Scientist: The target is CMRF35-like molecule 9 isoform X2 from Crocodylus porosus, possibly one domain of it.

Target sequence: MEWRPLSLLLWLAFCISGLQAQEYDAVESREEGETLSVQCPYNQQQYREAVKVWYQLRGGTYYQLASTQYTPLGGYQKEASLERTTIQDDNSKGTVTITIKRLQLQDAGVYMCGCFGHNRTVHILKTIQLKVSRREYISYQLNGTSSFSAST

Starting minibinder: MDEELYNAMTPEQRKEFEEDMRIIEEYYRERGDAEALEKNKELYEDYWRVKLSAQNGGPKSLKIEKAQ

The predicted pose of the binder on its target:
């Protein structure tokens, strides 16, 4: 009969889980259609030749969207599995840069860049939250019926 | 090579994996560095294990550590 304690526990568990998933190094906000560029500096002595990876967190699961290719001569760029995402490793500066062009609303989410190591270990360089808002622009109308081609 | 890993690949993925493994082997064999060869082959295999896990609903044993 009295299930309120279970309901409260479910509420608490939900809140706690949400709080634990909210640790980010940065929060990035962009409009639909814009470009995201993330720079992830790394320790060259440790990670110069490591494969660099770009993951998106979806429902507790990490999805690899981009990675550099391993090469014995140092890192070089490799296009990502998503058409709009590019990852570039600049070994001379010790920075890997991820670019996502033509952002869409569904690109919003949590991402991380990292260095791939042994035993399926990813060494996190940066974790970000991306927020994507609708692009707003004005459509000119000459009659009494208006339609906005508002972004989003 | 790990038979389970290889069997999880598509023909296109196997072609990519084999070509990249050949490049790794040629580079380190030419340098005479057997230890580096073994380490880099292992690393490349593990990279593919994570990549394939992500395609099938995400890696269940991905370990996350803060970079130093």
């Amino acid at each position: 009969m009295e299930w309120r304690p279970l309901s409260l526990l479910l509420w608490l568990a939900f809140c706690i889980s949400g709080l634990q998933a909210q640790e980010y190094d940065a929060v990035e906000s962009r409009e639909e259609g814009e470009t995201l560029s993330v720079q992830c500096p790394y320790n060259q002595q440790q990670y110069r030749e490591a494969v660099k990876v770009w993951y998106q967190l979806r429902g507790g699961t990490y999805y690899q969207l981009a990675s550099t290719q391993y090469t014995p001569l140092g890192g070089y760029q490799k296009e990502a599995s998503l058409e709009r995402t590019t990852i570039q490793d600049d070994n001379s500066k010790g920075t890997v840069t991820i670019t996502i062009k033509r952002l869409q609303l569904q690109d919003a989410g949590v991402y991380m860049c990292g260095c791939f190591g042994h035993n399926r270990t990813v060494h996190i360089l940066k974790t970000i939250q991306l927020k994507v808002s609708r692009r707003e622009y004005i459509s000119y109308q000459l009659n009494g019926t208006s339609s906005f081609s508002a972004s989003t | 090579m790990d038979e389970e890993l290889y069997n999880a690949m598509t023909p296109e993925q196997r072609k990519e994996f084999e070509e990249d493994m050949r490049i790794i082997e040629e580079y380190y064999r030419e340098r005479g560095d057997a230890e580096a060869l073994e380490k880099n082959k292992e690393l490349y295999e593990d990279y593919w294990r994570v990549k394939l896990s992500a395609q099938n609903g995400g890696p269940k044993s991905l370990k996350i550590e803060k970079a130093q």

Every structure and outcome here is a prediction, with no measurement behind it.

Is the binder with K39D, D46L, Y47F and K63L predicted to be stronger than the starting design?

Colleague: No, weaker. Three substitutions fall in helix 3 and one in the strand. Neither design docks convincingly, so contacts cannot explain the loss. The start remains the template, the design we build on.

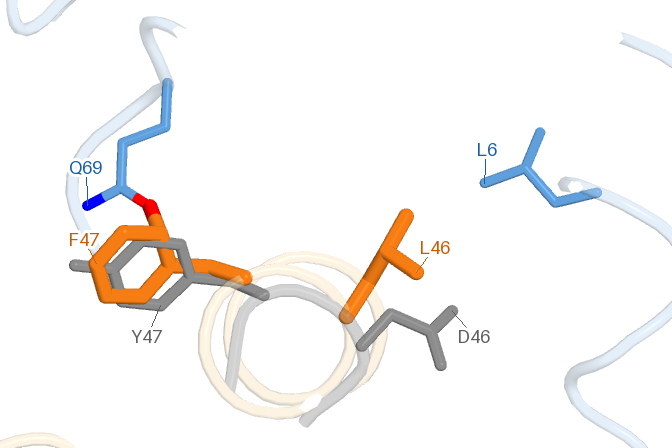
Binder Y47F and D46L near target L6 and Q69, with the old binder laid onto the new pose, old side chains gray, new ones orange and target residues blue. Only one of the repeated predictions is pictured each time, with dashes for its possible hydrogen bonds; the description keeps to bonds found in a majority of the models.

Scientist: Are I24F, L43F, A54G and K66Q deleterious to binding?

Colleague: Yes, they are predicted to be. Helices 2 and 3 each gain a ring, and glycine may loosen helix 3, but there is still no reliable pose to interpret.

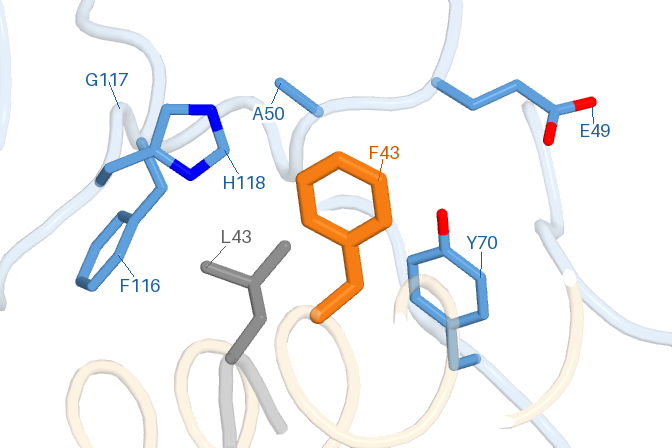
Binder L43F near target Y70, F116 and H118.

Scientist: What is the expected effect of L62K with A67T?

Colleague: They are expected to diminish binding. Both loop positions flanking the strand become more polar, but the docking stays uncertain and the cause unclear.

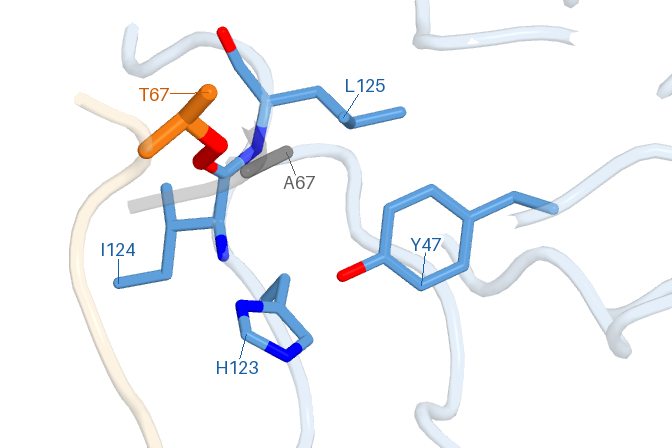
Binder A67T near target Y47, H123 and I124.

Scientist: Tell me whether Y27L with V50Y binds better or worse than the template.

Colleague: Worse, as modelled. Helix 2 loses a ring and helix 3 gains one, again without trustworthy contacts.

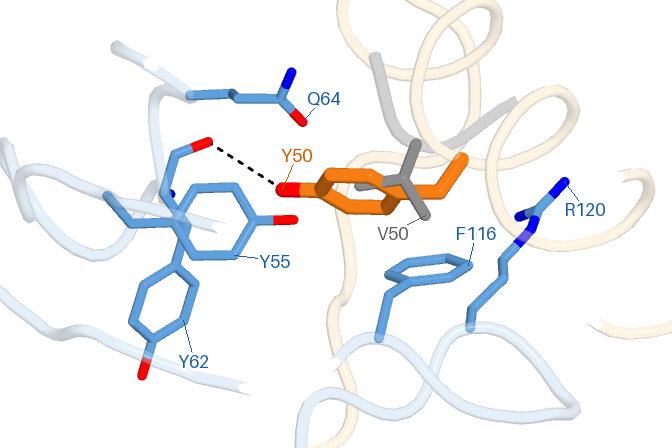
Binder V50Y near target Y55, Q64 and F116.

Scientist: Do E16Y and D46G raise, lower or preserve binding?

Colleague: They lower predicted binding. Helices 2 and 3 each lose an acid, and glycine suits helices poorly, though no settled pose supports an explanation.

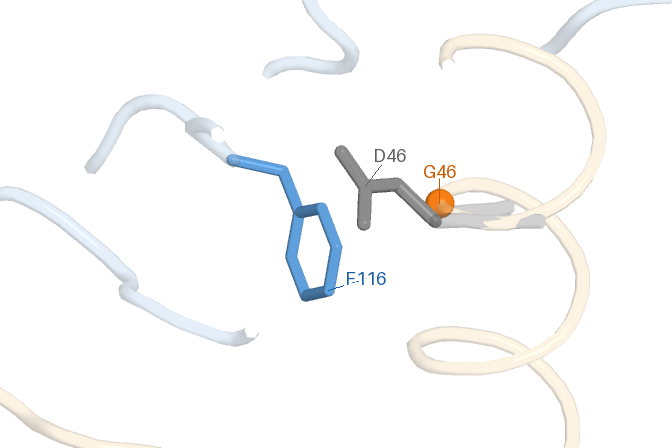
Binder D46G near target F116, with the old binder laid onto the new pose.

Scientist: Is the variant with Y47W and I64F stronger than the template?

Colleague: Yes, it is predicted to be stronger, and it becomes the template. A credible pose appears, with W47 in helix 3 against target Q69. On the strand, F64 nestles among target Y55, Y62, M112, V122 and I124. That aromatic, oily patch plausibly suits a phenyl ring, although this round isolates neither substitution.

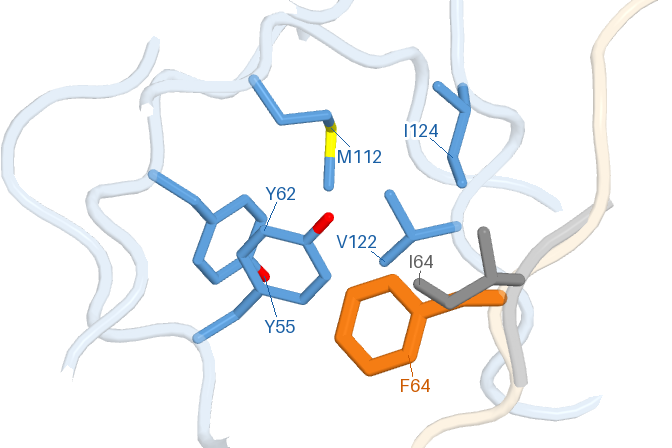
Binder I64F among target Y55, Y62, M112, V122 and I124.

Scientist: Are N40E and R49F deleterious?

Colleague: No, they are computed to be advantageous, and both stay. In helix 3, R49 lies against target R120, pairing two positive charges. F49 presumably relieves that repulsion while touching target F116 and R120. Position 40 merely shifts from grazing target Y70 to grazing L73. Hydrogen bonds also appear from binder W47 to the backbone of target Y70, and from binder S53 and the V50 backbone to target Q64.

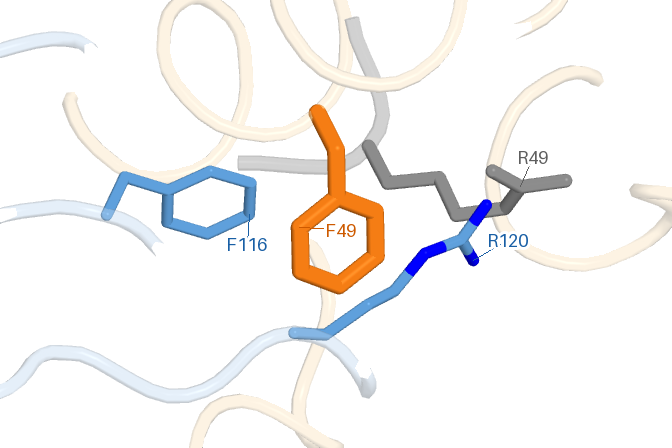
Binder R49F beside target F116 and R120.

Scientist: What should I expect from F49L with F64V?

Colleague: Diminished predicted binding, so both are dropped. L49 keeps the same partners. V64 touches target Y62 and I124 but loses Y55, M112 and V122, suggesting that valine underfills the patch. Binder D46 also leaves target F116.

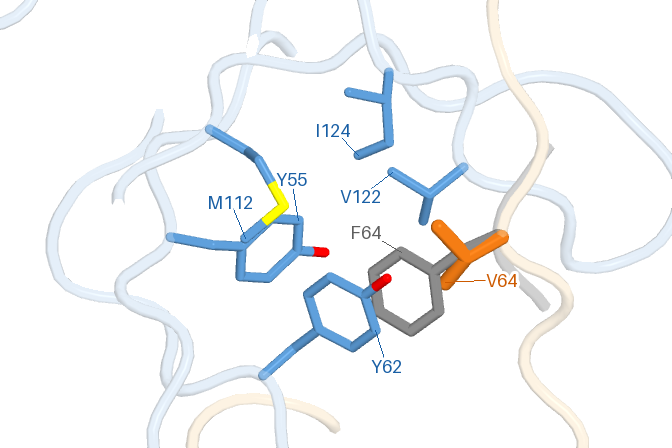
Binder F64V among target Y55, Y62, M112, V122 and I124.

Scientist: Do L43A and L62I leave binding better or worse?

Colleague: Better, by prediction, and both enter the template. In helix 3, L43 only brushes target Y70, whereas A43 rests against it, perhaps because a small side chain permits a closer fit. In the loop, I62 keeps target F116 and V122 while giving up R120.

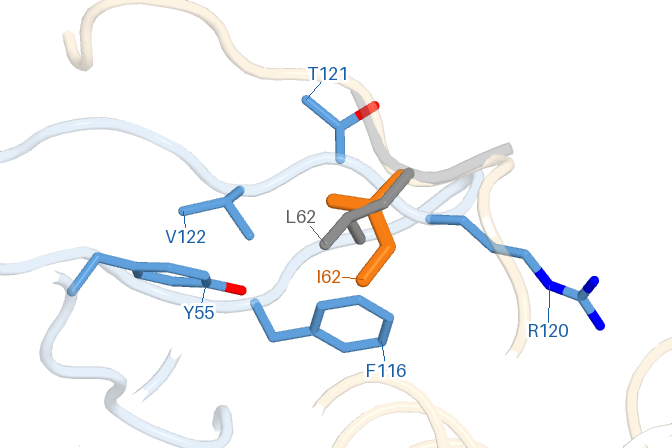
Binder L62I near target F116, R120 and V122.

Scientist: Do E4W and W47M raise, lower or preserve binding?

Colleague: They lower predicted binding sharply, so the template stands. E4 in helix 1 forms a salt bridge with target R120, while W4 finds no lasting partner. M47 keeps target Q69 but loses Y70. Binder Y44 also leaves target Y70 and T71, and binder S53 loses its hydrogen bond. A new contact between binder A67 and target Y47 apparently cannot compensate.

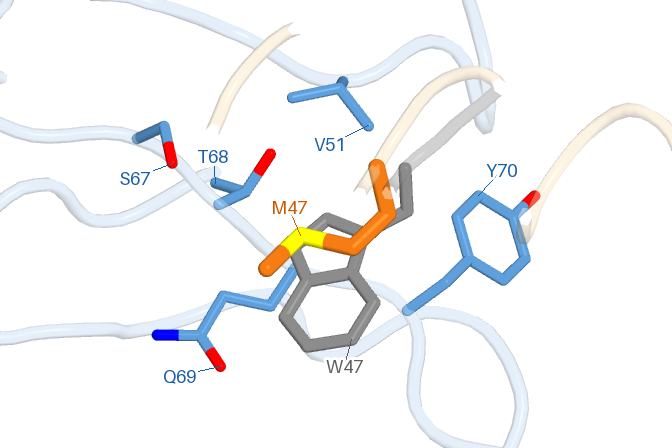
Binder W47M near target V51, Q69 and Y70.

Scientist: Is the variant with V50T and A54R stronger?

Colleague: No, it is modelled as far weaker and is discarded. In helix 3, T50 keeps its backbone hydrogen bond and target F116, but loses target V51. R54 retains target Q64 and adds L82. A hydroxyl in nonpolar surroundings could be costly, as could the bulky new charge.

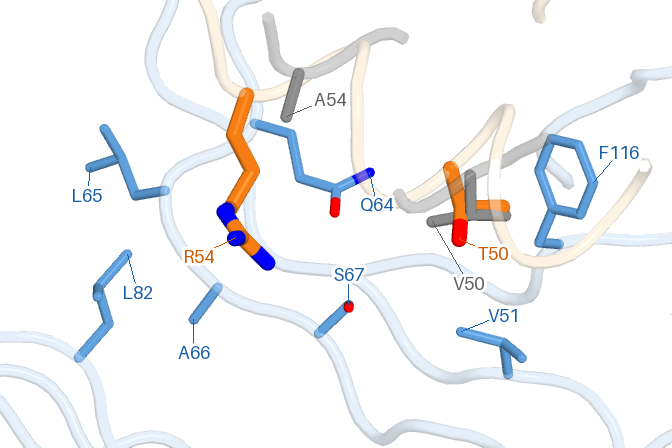
Binder V50T and A54R near target V51, Q64, L82 and F116.

Scientist: Is D20L with D46N deleterious?

Colleague: Yes, severely so in the prediction, and neither stays. D20 in helix 2 leans on target P72, whereas L20 makes no stable contact. D46 sits against target F116, but N46 only skims F116 and G117. Binder E40 gains target Y70 as binder Y44 loses target T71. Either aspartate may help seat the helices.

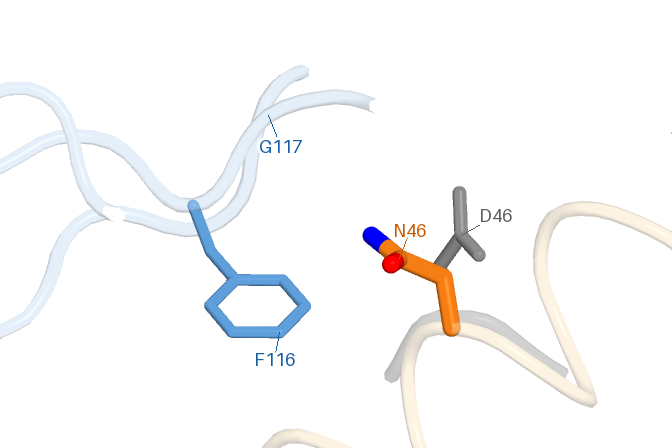
Binder D46N beside target F116 and G117.

Scientist: What is the expected effect of W47Y with E65K?

Colleague: They are expected to enhance binding, and both carry forward. The restored tyrosine keeps target Q69 and Y70 and adds V51, so tryptophan appears unnecessary. Like E65, K65 touches target T121 and pairs backbone to backbone with V122 and I124, so its contacts reveal no benefit from the charge reversal.

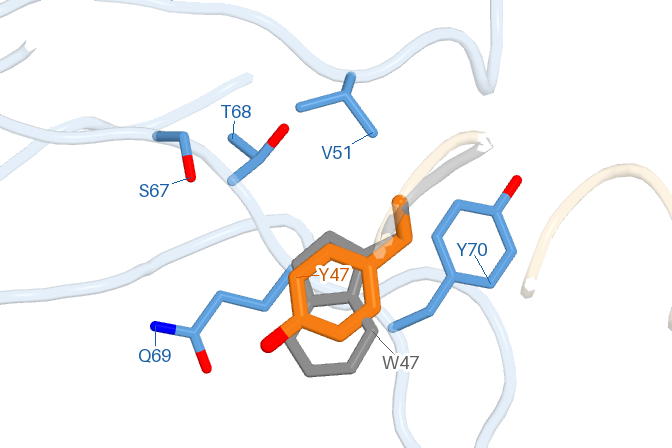
Binder W47Y near target V51, Q69 and Y70.

Scientist: Tell me whether Y47F, F49I, V50Y and P59F leave binding better or worse.

Colleague: Better, as computed, and all four join the template. F47 and I49 keep their predecessors' partners. Y50 gives up target V51 but spreads over V53, Y55, Q64, S67 and F116, retaining its backbone hydrogen bond. In the loop, F59 reaches target R120, where proline has no steady partner. Binder E42 and D46 gain hydrogen bonds to target H118. Broader packing may explain the gain. Y47F and V50Y also appear in earlier losing combinations that lack a clear pose, so context probably matters.

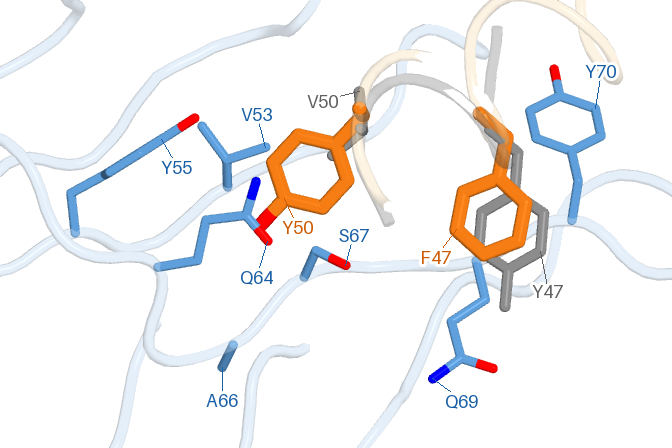
Binder V50Y and Y47F near target V53, Y55, Q64, Q69 and Y70.

Scientist: Do D2L, Y44K, K51E and F64Y raise, lower or preserve binding?

Colleague: They lower predicted binding greatly and are dropped. No dependable pose survives. In the template, loop residue D2 forms a salt bridge with target R120, Y44 in helix 3 covers target Y70, T71 and P72, and F64 fills the oily patch. Binder K51 only grazes target Q64. Losing the bridge, losing the Y44 ring or burying a hydroxyl could each hurt.

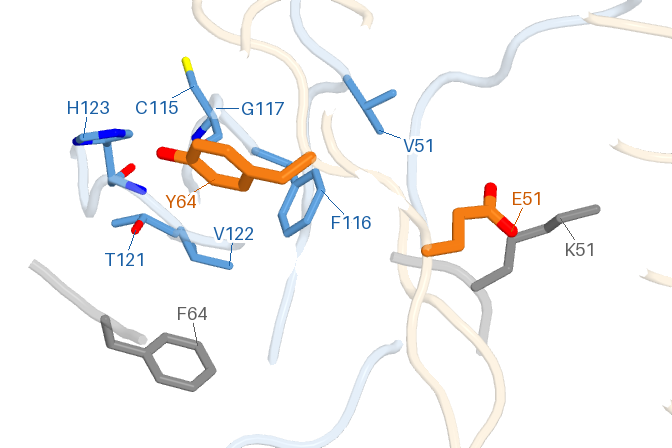
Binder F64Y and K51E, laid onto the earlier design's pose, with target V51, F116 and V122.

Scientist: Is the variant with Y44T and A67V stronger than the template?

Colleague: No, it is predicted to be much weaker. T44 scarcely reaches target Y70 and loses T71 and P72. Like alanine, V67 touches target H123 and pairs with the I124 backbone, and binder K66 gains a salt bridge to target D25. The missing ring is the likelier cause, though it is not tested alone.

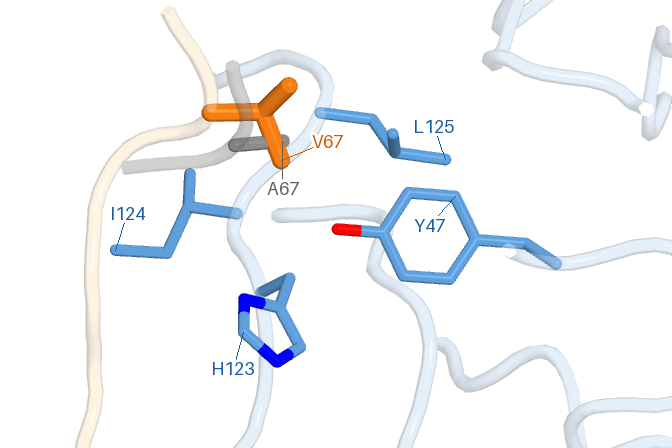
Binder A67V near target Y47, H123 and I124.

Scientist: Which design is best overall?

Colleague: The template from round fourteen, predicted to bind far better than the start, with a confidently modelled interface.

Its sequence is: MDEELYNAMTPEQRKEFEEDMRIIEEYYRERGDAEALEKEKEAYEDFWIYKLSAQNGGFKSIKFKKAQ

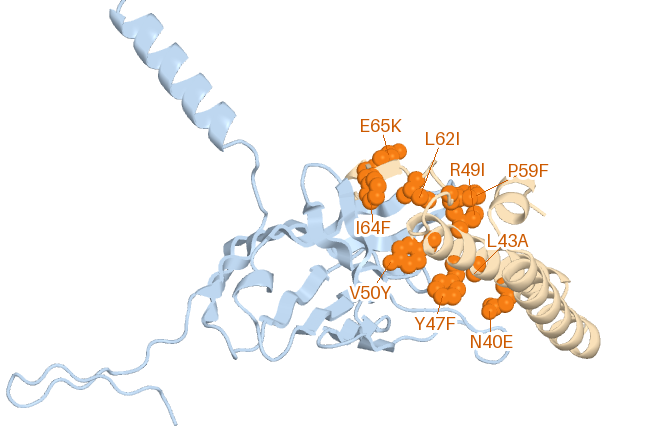
The whole final complex, with the target pale blue, the binder pale orange and side chains that differ from the start as orange spheres.

Scientist: What does this target want from a binder?

Colleague: The predictions favor an interface carried by helix 3 and the strand. On the helix, they favor aromatics at 44 and 47 against the target loop around Y70, a small residue at 43, tyrosine at 50 and an uncharged hydrophobe at 49. Binder E42 and D46 supply hydrogen bonds to target H118, and binder S53 supplies one to target Q64.

Binder positions 63, 65 and 67 pair with the target backbone, while F64 fills the patch of target Y55, Y62, M112 and V122. Around target R120, the predictions favor acids at binder positions 2 and 4 and nonpolar packing from 59 and 62.

They disfavor a positive charge at 49, losing the rings at 44, 47 or 64, replacing D20 and D46, and combining T50 with R54. Every round changes several residues, so each single-position preference remains an inference.